The starting design was a 66-residue helical minibinder that sat against a Teseptimavirus tail fiber assembly protein mainly through its third helix, with further contacts from its N-terminal loop and first helix. All structures and binding effects described here were computed, and none has been tested in the lab.

Target: MRKFYNWKYSITYAYGQPTYDVIDKEGNDWYRLMCELEVRPEKWVVGVNPNGSVSWWSDGSVDGTYAPPEGGMVIVCEEFLPDYGQRWVDSEDRWELISEATKAPKEGS

Starting design: QLFFAKGLVKRKVKELVERAENMDEALEEIIEELREEYGSDPEGLLMVAEAERFLRFFVEIYKAAQ

Predicted starting complex, target first:
Amino acid sequence: MRKFYNWKYSITYAYGQPTYDVIDKEGNDWYRLMCELEVRPEKWVVGVNPNGSVSWWSDGSVDGTYAPPEGGMVIVCEEFLPDYGQRWVDSEDRWELISEATKAPKEGS
Amino acid sequence: QLFFAKGLVKRKVKELVERAENMDEALEEIIEELREEYGSDPEGLLMVAEAERFLRFFVEIYKAAQ
Repeated sequence: MRKFYNWKYSITYAYGQPTYDVIDKEGNDWYRLMCELEVRPEKWVVGVNPNGSVSWWSDGSVDGTYAPPEGGMVIVCEEFLPDYGQRWVDSEDRWELISEATKAPKEGS
Repeated sequence: QLFFAKGLVKRKVKELVERAENMDEALEEIIEELREEYGSDPEGLLMVAEAERFLRFFVEIYKAAQ
């Protein structure tokens, strides 16, 4: 299991157009991580909001469809129920159910 | 949030892998084609910029893994 904390977005430029550098608190680059996962897919990639709730998930790799929630986490793991009705409890390295049923958006936030 | 066309990146990754012996050349051609196809408006240019960042890292990491 790999955890990436506290993602920050800062403005940079390509071809004169503003875009974002997306970097976690340890300096990991989101674009690089996506490419690592494309070359060597893991089982689950989960975007986690700052409050611990699930923002999005992908099975195996991320093809640029999603990006880390600002101030949140990305978790690369073997065990995950693909459902929005969970939150990450970081002190215990586990998922917990928020409610009996959750109305999940089809797309990420 | 950062989005580019969902299937576009996957198709370009496949093309890069198919052209692995000339991957640096393939990368530059793909980026130029994206700029020509999508570069006429600000939303297209943003999509190209995001795709370019992904594809450049992909080539770096793929080559290092070989």

The early part of helix 3 lay along the target's Tyr15, Gln17 and Thr19. Midway, binder Arg53 paired with target Asp21 and Asp29. Beyond it, the binder's Phe54, Phe57, Phe58 and Ile61 covered a target helix from Tyr31 to Val39. Each round modified the best design so far, called the parent.

## Round 1: L2N/F54D

Predicted affinity fell with L2N/F54D. Binder Leu2 had nestled among target Tyr9, Tyr20, Val22, Tyr31 and Ala67, while binder Phe54 covered target Met34 and Cys35. The variant could not be placed reliably. Polar side chains probably suited these largely hydrophobic patches poorly, though neither substitution was tested alone.

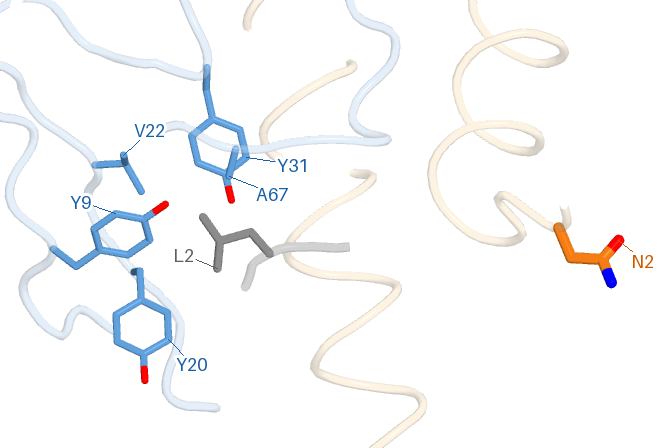
L2N overlaid on the parent's pose, with the old side chain in gray, the new one in orange, and target Tyr9, Tyr20, Val22, Tyr31 and Ala67 in blue. The close-ups each come from a single predicted structure, whose polar contacts are dashed; the text follows the consensus of the predictions, so the two can differ.

## Round 2: L45R/F57M

L45R/F57M was predicted to be helpful, and the variant became the parent. Binder Arg45 only grazed target Gln17, where leucine had rested. Binder Met57 kept the phenylalanine's contacts with target Tyr31, Arg32 and Cys35 but left Asp29. Nearby, binder Ala49 met target Gln17, and the hydrogen bond to target Thr19 passed from binder Glu50 to Arg53. A flexible methionine may have fitted the target helix more easily, but either substitution could have been responsible.

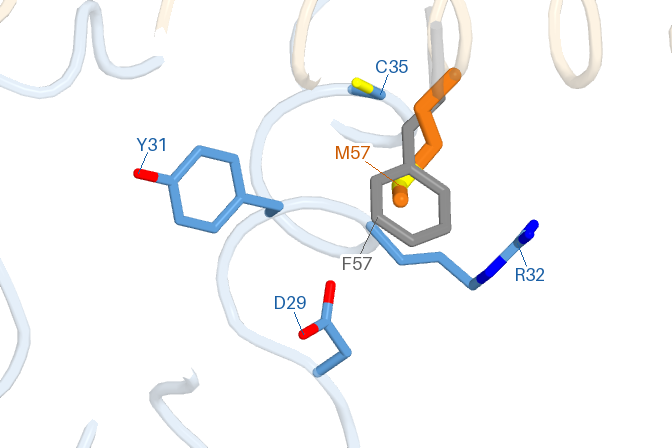
F57M beside target Asp29, Tyr31, Arg32 and Cys35.

## Round 3: Q1H/F54I

The Q1H/F54I variant was expected to be a weaker binder. Binder Gln1 had brushed target Thr65 and Tyr66, whereas histidine lay against target Tyr20. At binder position 54, isoleucine touched target Tyr31 instead of Met34 and Cys35. Losing the aromatic ring against those sulfur-containing side chains was a plausible cost, although the histidine may also have mattered.

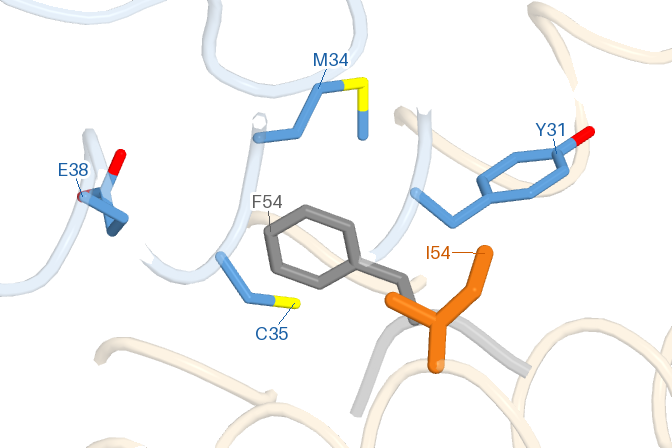
F54I with target Tyr31, Met34, Cys35 and Glu38.

## Round 4: E52K/R56V

E52K/R56V was expected to hurt. Binder Glu52 had leaned on target Tyr15, with binder Arg56 just within reach of it, and neither replacement held a stable contact. Binder Arg53 also lost its hydrogen bond to target Thr19, and packing on target Gln17 and Thr19 thinned. Together, the substitutions seemed to loosen this stretch of helix 3.

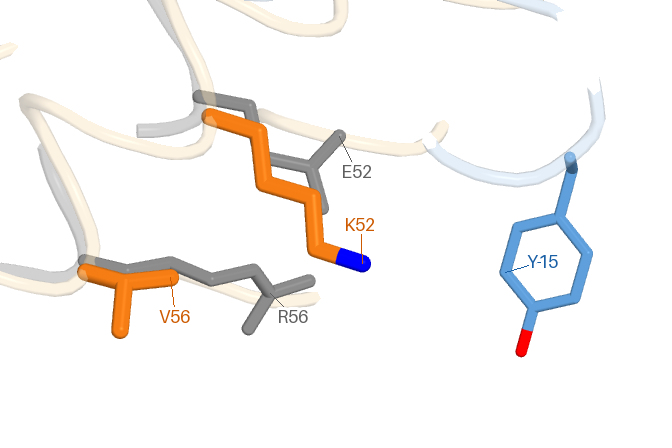
E52K and R56V near target Tyr15.

## Round 5: R53E

With R53E, predicted affinity fell sharply. Binder Arg53 had formed salt bridges with target Asp21 and Asp29, hydrogen-bonded to target Thr19 and the Tyr20 backbone, and lain against target Tyr31. The variant had no dependable binding pose. Glutamate cannot donate hydrogen bonds as arginine does, and the aspartates likely repelled its negative charge.

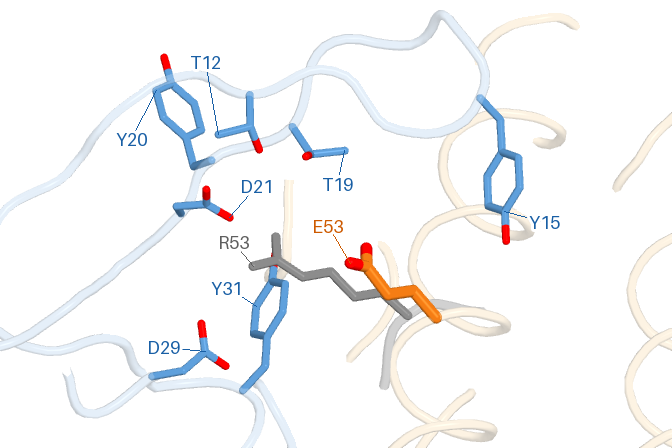
R53E amid target residues including Thr19, Tyr20, Asp21, Asp29 and Tyr31.

## Round 6: F54V

On its own, F54V was predicted to be harmful. Like isoleucine before it, valine contacted target Tyr31 and gave up Met34 and Cys35. Binder Glu50 and Glu52 also lost their packing against target Thr19 and Tyr15, respectively. This isolated change suggested that hydrophobicity was not enough here, and that the ring's reach and shape counted.

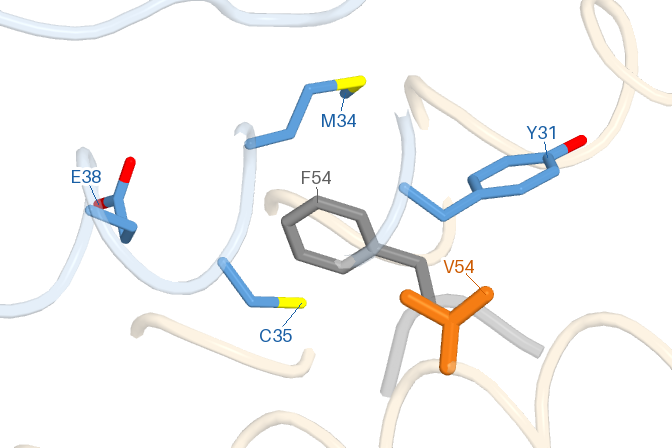
F54V alongside target Tyr31, Met34, Cys35 and Glu38.

## Round 7: L46E/A65Q

Predicted affinity was essentially unchanged by L46E/A65Q, so the parent stayed. Both original side chains had only skimmed the surface. Binder Glu46 now settled on target Pro18, and binder Gln65 on target Val39 and Arg40. These peripheral positions may have tolerated polar groups, or opposing effects may have canceled.

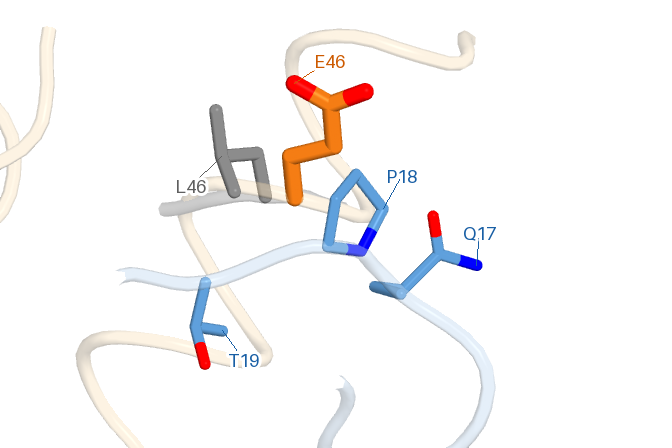
L46E next to target Gln17, Pro18 and Thr19.

## Round 8: E52L/M57Y

A weaker binder was expected from E52L/M57Y. Binder Leu52 still touched target Tyr15, which gained a hydrogen bond from binder Arg56. Binder Tyr57 kept methionine's partners and added target Asp29, as the original phenylalanine had. The contacts offered no clear explanation, although both this round and round 2 were consistent with a preference for methionine over a ring at 57.

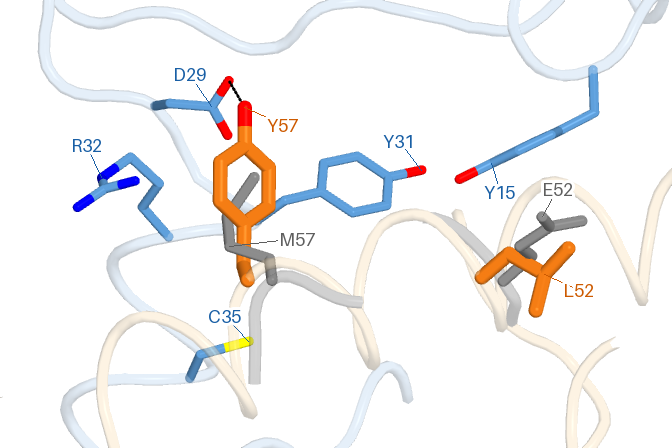
M57Y and E52L with target Tyr15, Asp29, Tyr31, Arg32 and Cys35.

## Round 9: I61K

I61K was predicted to be very harmful. Binder Ile61 had fitted against Arg32, Cys35 and Glu36 on the target helix, and with lysine no trustworthy pose emerged. A long, charged chain was probably a poor replacement for compact hydrophobic packing, even with a glutamate nearby.

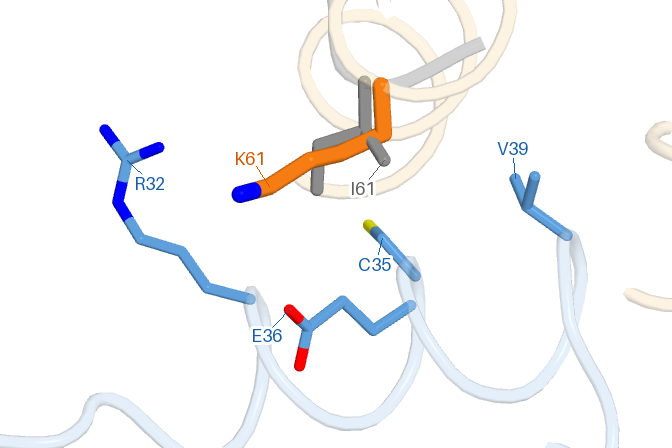
I61K facing target Arg32, Cys35, Glu36 and Val39.

## Round 10: V9I

Predicted affinity rose with V9I, which was carried forward. Val9, in the binder's first helix, had made no lasting target contact, but isoleucine reached target Asp63. Binder Gln1 also picked up target Tyr9, and binder Phe54 added target Tyr31. The extra carbon may have filled a small gap or adjusted how the helices sat.

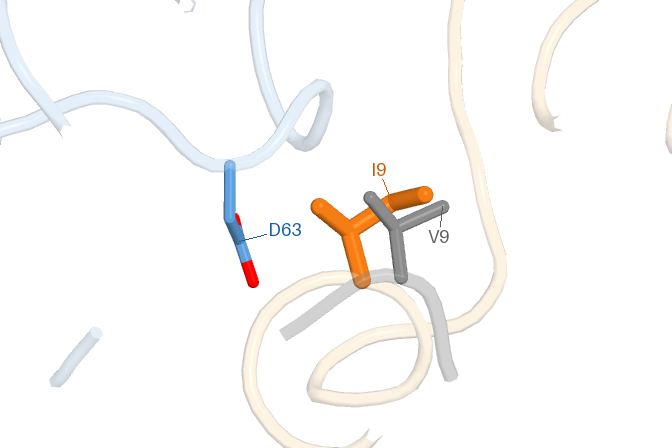
V9I beside target Asp63.

## Round 11: F4M/A65W

The pair F4M/A65W was expected to hurt binding. Binder Phe4 had rested on target Gly64 and shared a backbone hydrogen bond with it, and methionine kept neither interaction. At the other end, binder Trp65 spread over target Glu36, Val39 and Arg40, where alanine had hardly reached, and its backbone hydrogen-bonded to that arginine. Releasing the loop may have outweighed these gains, but the two effects could not be separated.

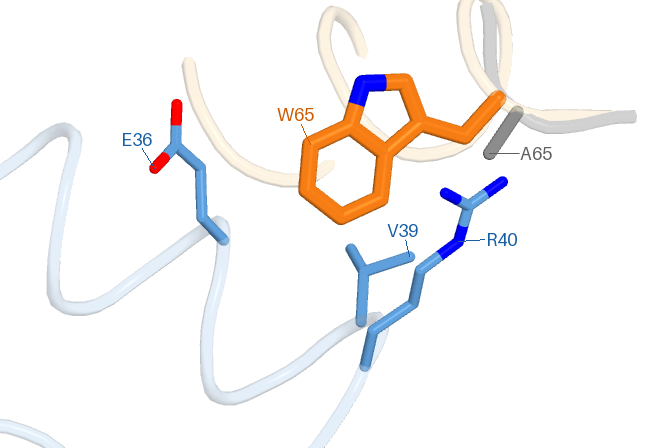
A65W with target Glu36, Val39 and Arg40.

## Round 12: I61L

I61L brought a steep fall in predicted affinity. Leucine touched the same target residues as isoleucine, namely Arg32, Cys35 and Glu36, while the contacts that binder Gln1 and Phe54 had gained in round 10 disappeared. Those shifts did not readily explain so large a drop. Since lysine had also fared badly, the site may have depended on isoleucine's particular shape, branched close to the backbone.

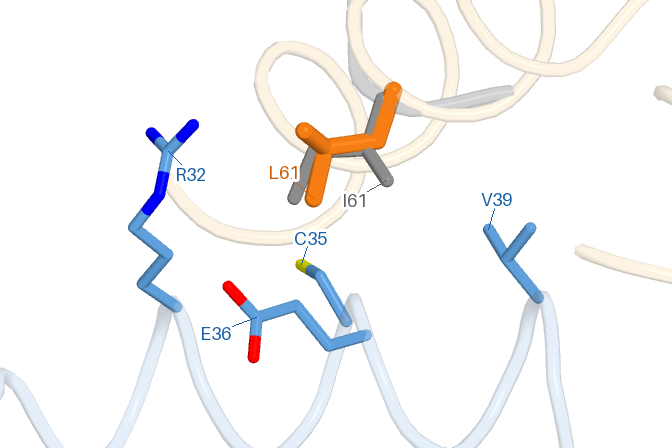
I61L against target Arg32, Cys35, Glu36 and Val39.

## Round 13: G7E/E52Y

The G7E/E52Y variant was expected to be a much weaker binder. Binder Gly7 had sat at the edge of target Asp63, and binder Glu52 against target Tyr15. No convincing pose was found after the change. Glutamate at 7 could have crowded and repelled the aspartate, or tyrosine at 52 could have been too bulky.

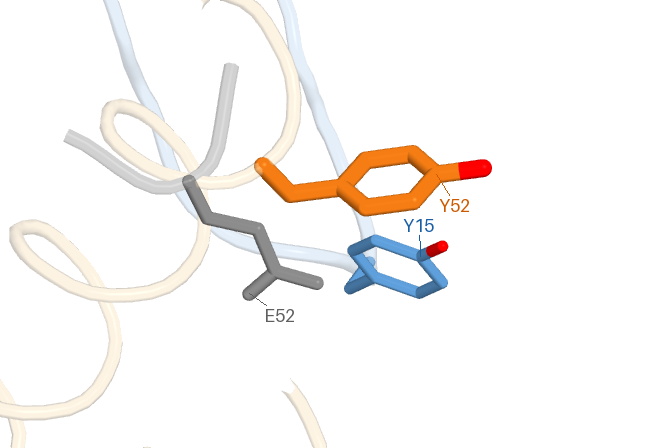
E52Y near target Tyr15.

## Round 14: A49L

A49L was predicted to be strongly harmful. Binder Ala49 had tucked against target Gln17, whereas leucine contacted target Tyr15. Binder Leu46 and Glu50 stopped packing on target Thr19, although the glutamate gained a hydrogen bond to it. A small side chain probably allowed helix 3 to lie snugly along the target strand.

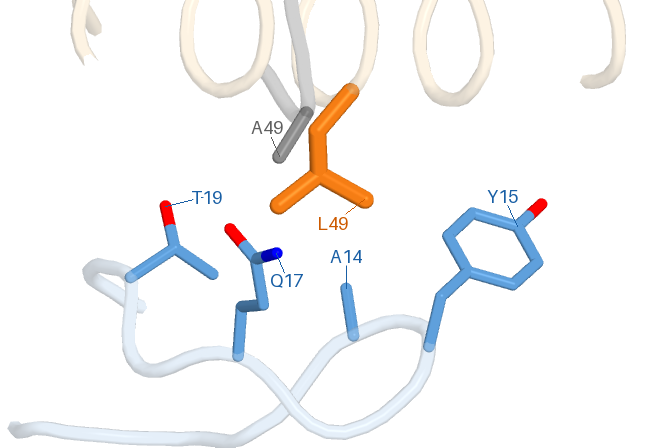
A49L among target Ala14, Tyr15, Gln17 and Thr19.

## Round 15: E50Q

E50Q was expected to help, and it joined the parent. At binder position 50, glutamine preserved the contact with target Thr19, added target Tyr31 and hydrogen-bonded to the backbone of target Tyr20. Among other shifts, binder Phe4 reached target Met34. The benefit plausibly came from the amide, which can donate a hydrogen bond and brings no negative charge to the neighborhood of target Asp21.

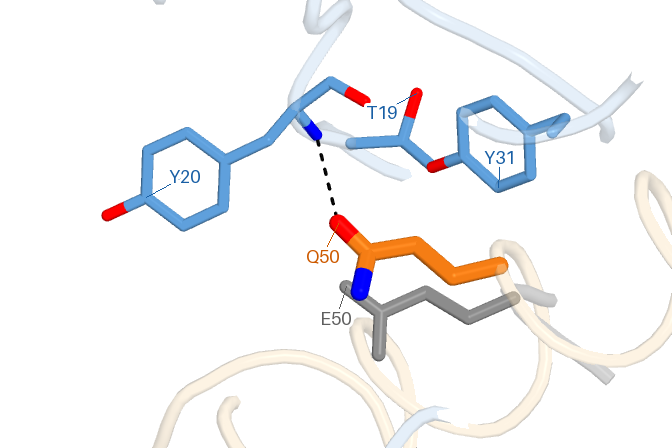
E50Q with target Thr19, Tyr20 and Tyr31.

## Round 16: V13K

Predicted affinity fell a long way with V13K, and the parent was retained. Binder Val13 had touched target Glu38, and lysine added a salt bridge to it. However, binder Lys10 lost its own bridge to that glutamate and its hydrogen bond to target Ser61, while binder Phe4 lost its backbone bond to target Gly64. The new lysine apparently competed with an existing network.

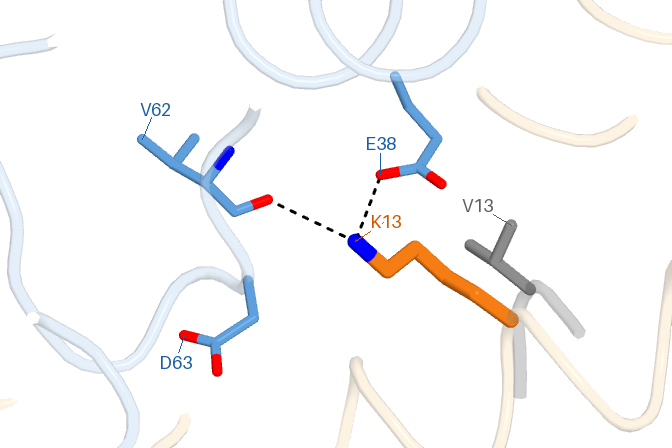
V13K near target Glu38, Val62 and Asp63.

## The resulting design

The best design came from round 15 and carried V9I/L45R/E50Q/F57M. It was predicted to be a much stronger binder than the starting design, and its interface was modeled with confidence.

Final design: QLFFAKGLIKRKVKELVERAENMDEALEEIIEELREEYGSDPEGRLMVAQAERFLRMFVEIYKAAQ

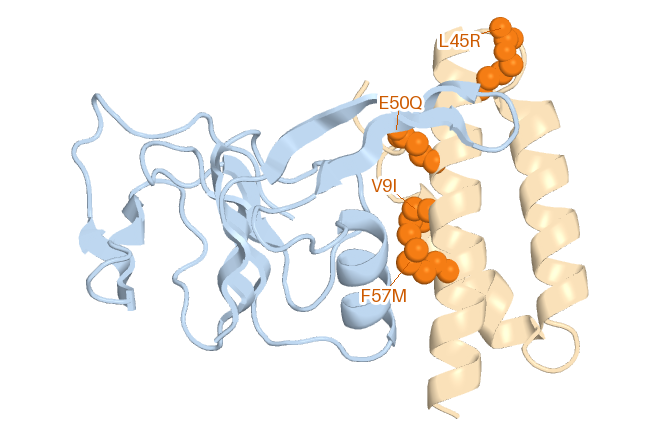
The final complex, with the target in pale blue, the binder in pale orange and side chains that differ from the start as orange spheres.

## What this target wanted

The predictions favored a polar center on binder helix 3, with Arg53 facing target Asp21 and a neutral Gln50 bonding to the backbone of target Tyr20. Beside them, binder position 49 did better small. Every variant replacing binder Glu52 fared worse, though each also carried another substitution.

Against the target helix, the models preferred specific hydrophobic shapes: aromatic Phe54 over target Met34 and Cys35, and isoleucine at 61, which ended up on target Val39. Binder Met57 and Arg45 were supported only as a pair.

Near the N-terminus, the favored design placed binder Phe3 in the hydrophobic patch around target Tyr20 and Trp30, binder Phe4 on target Gly64, and binder Lys10 and Val13 against target Glu38. Isoleucine was preferred to valine at binder position 9, although its direct contact did not persist in the final model.

The predictions argued against reversing the charge at binder position 53, enlarging 49, shrinking 54, putting lysine at 13, or exchanging Ile61 even for leucine.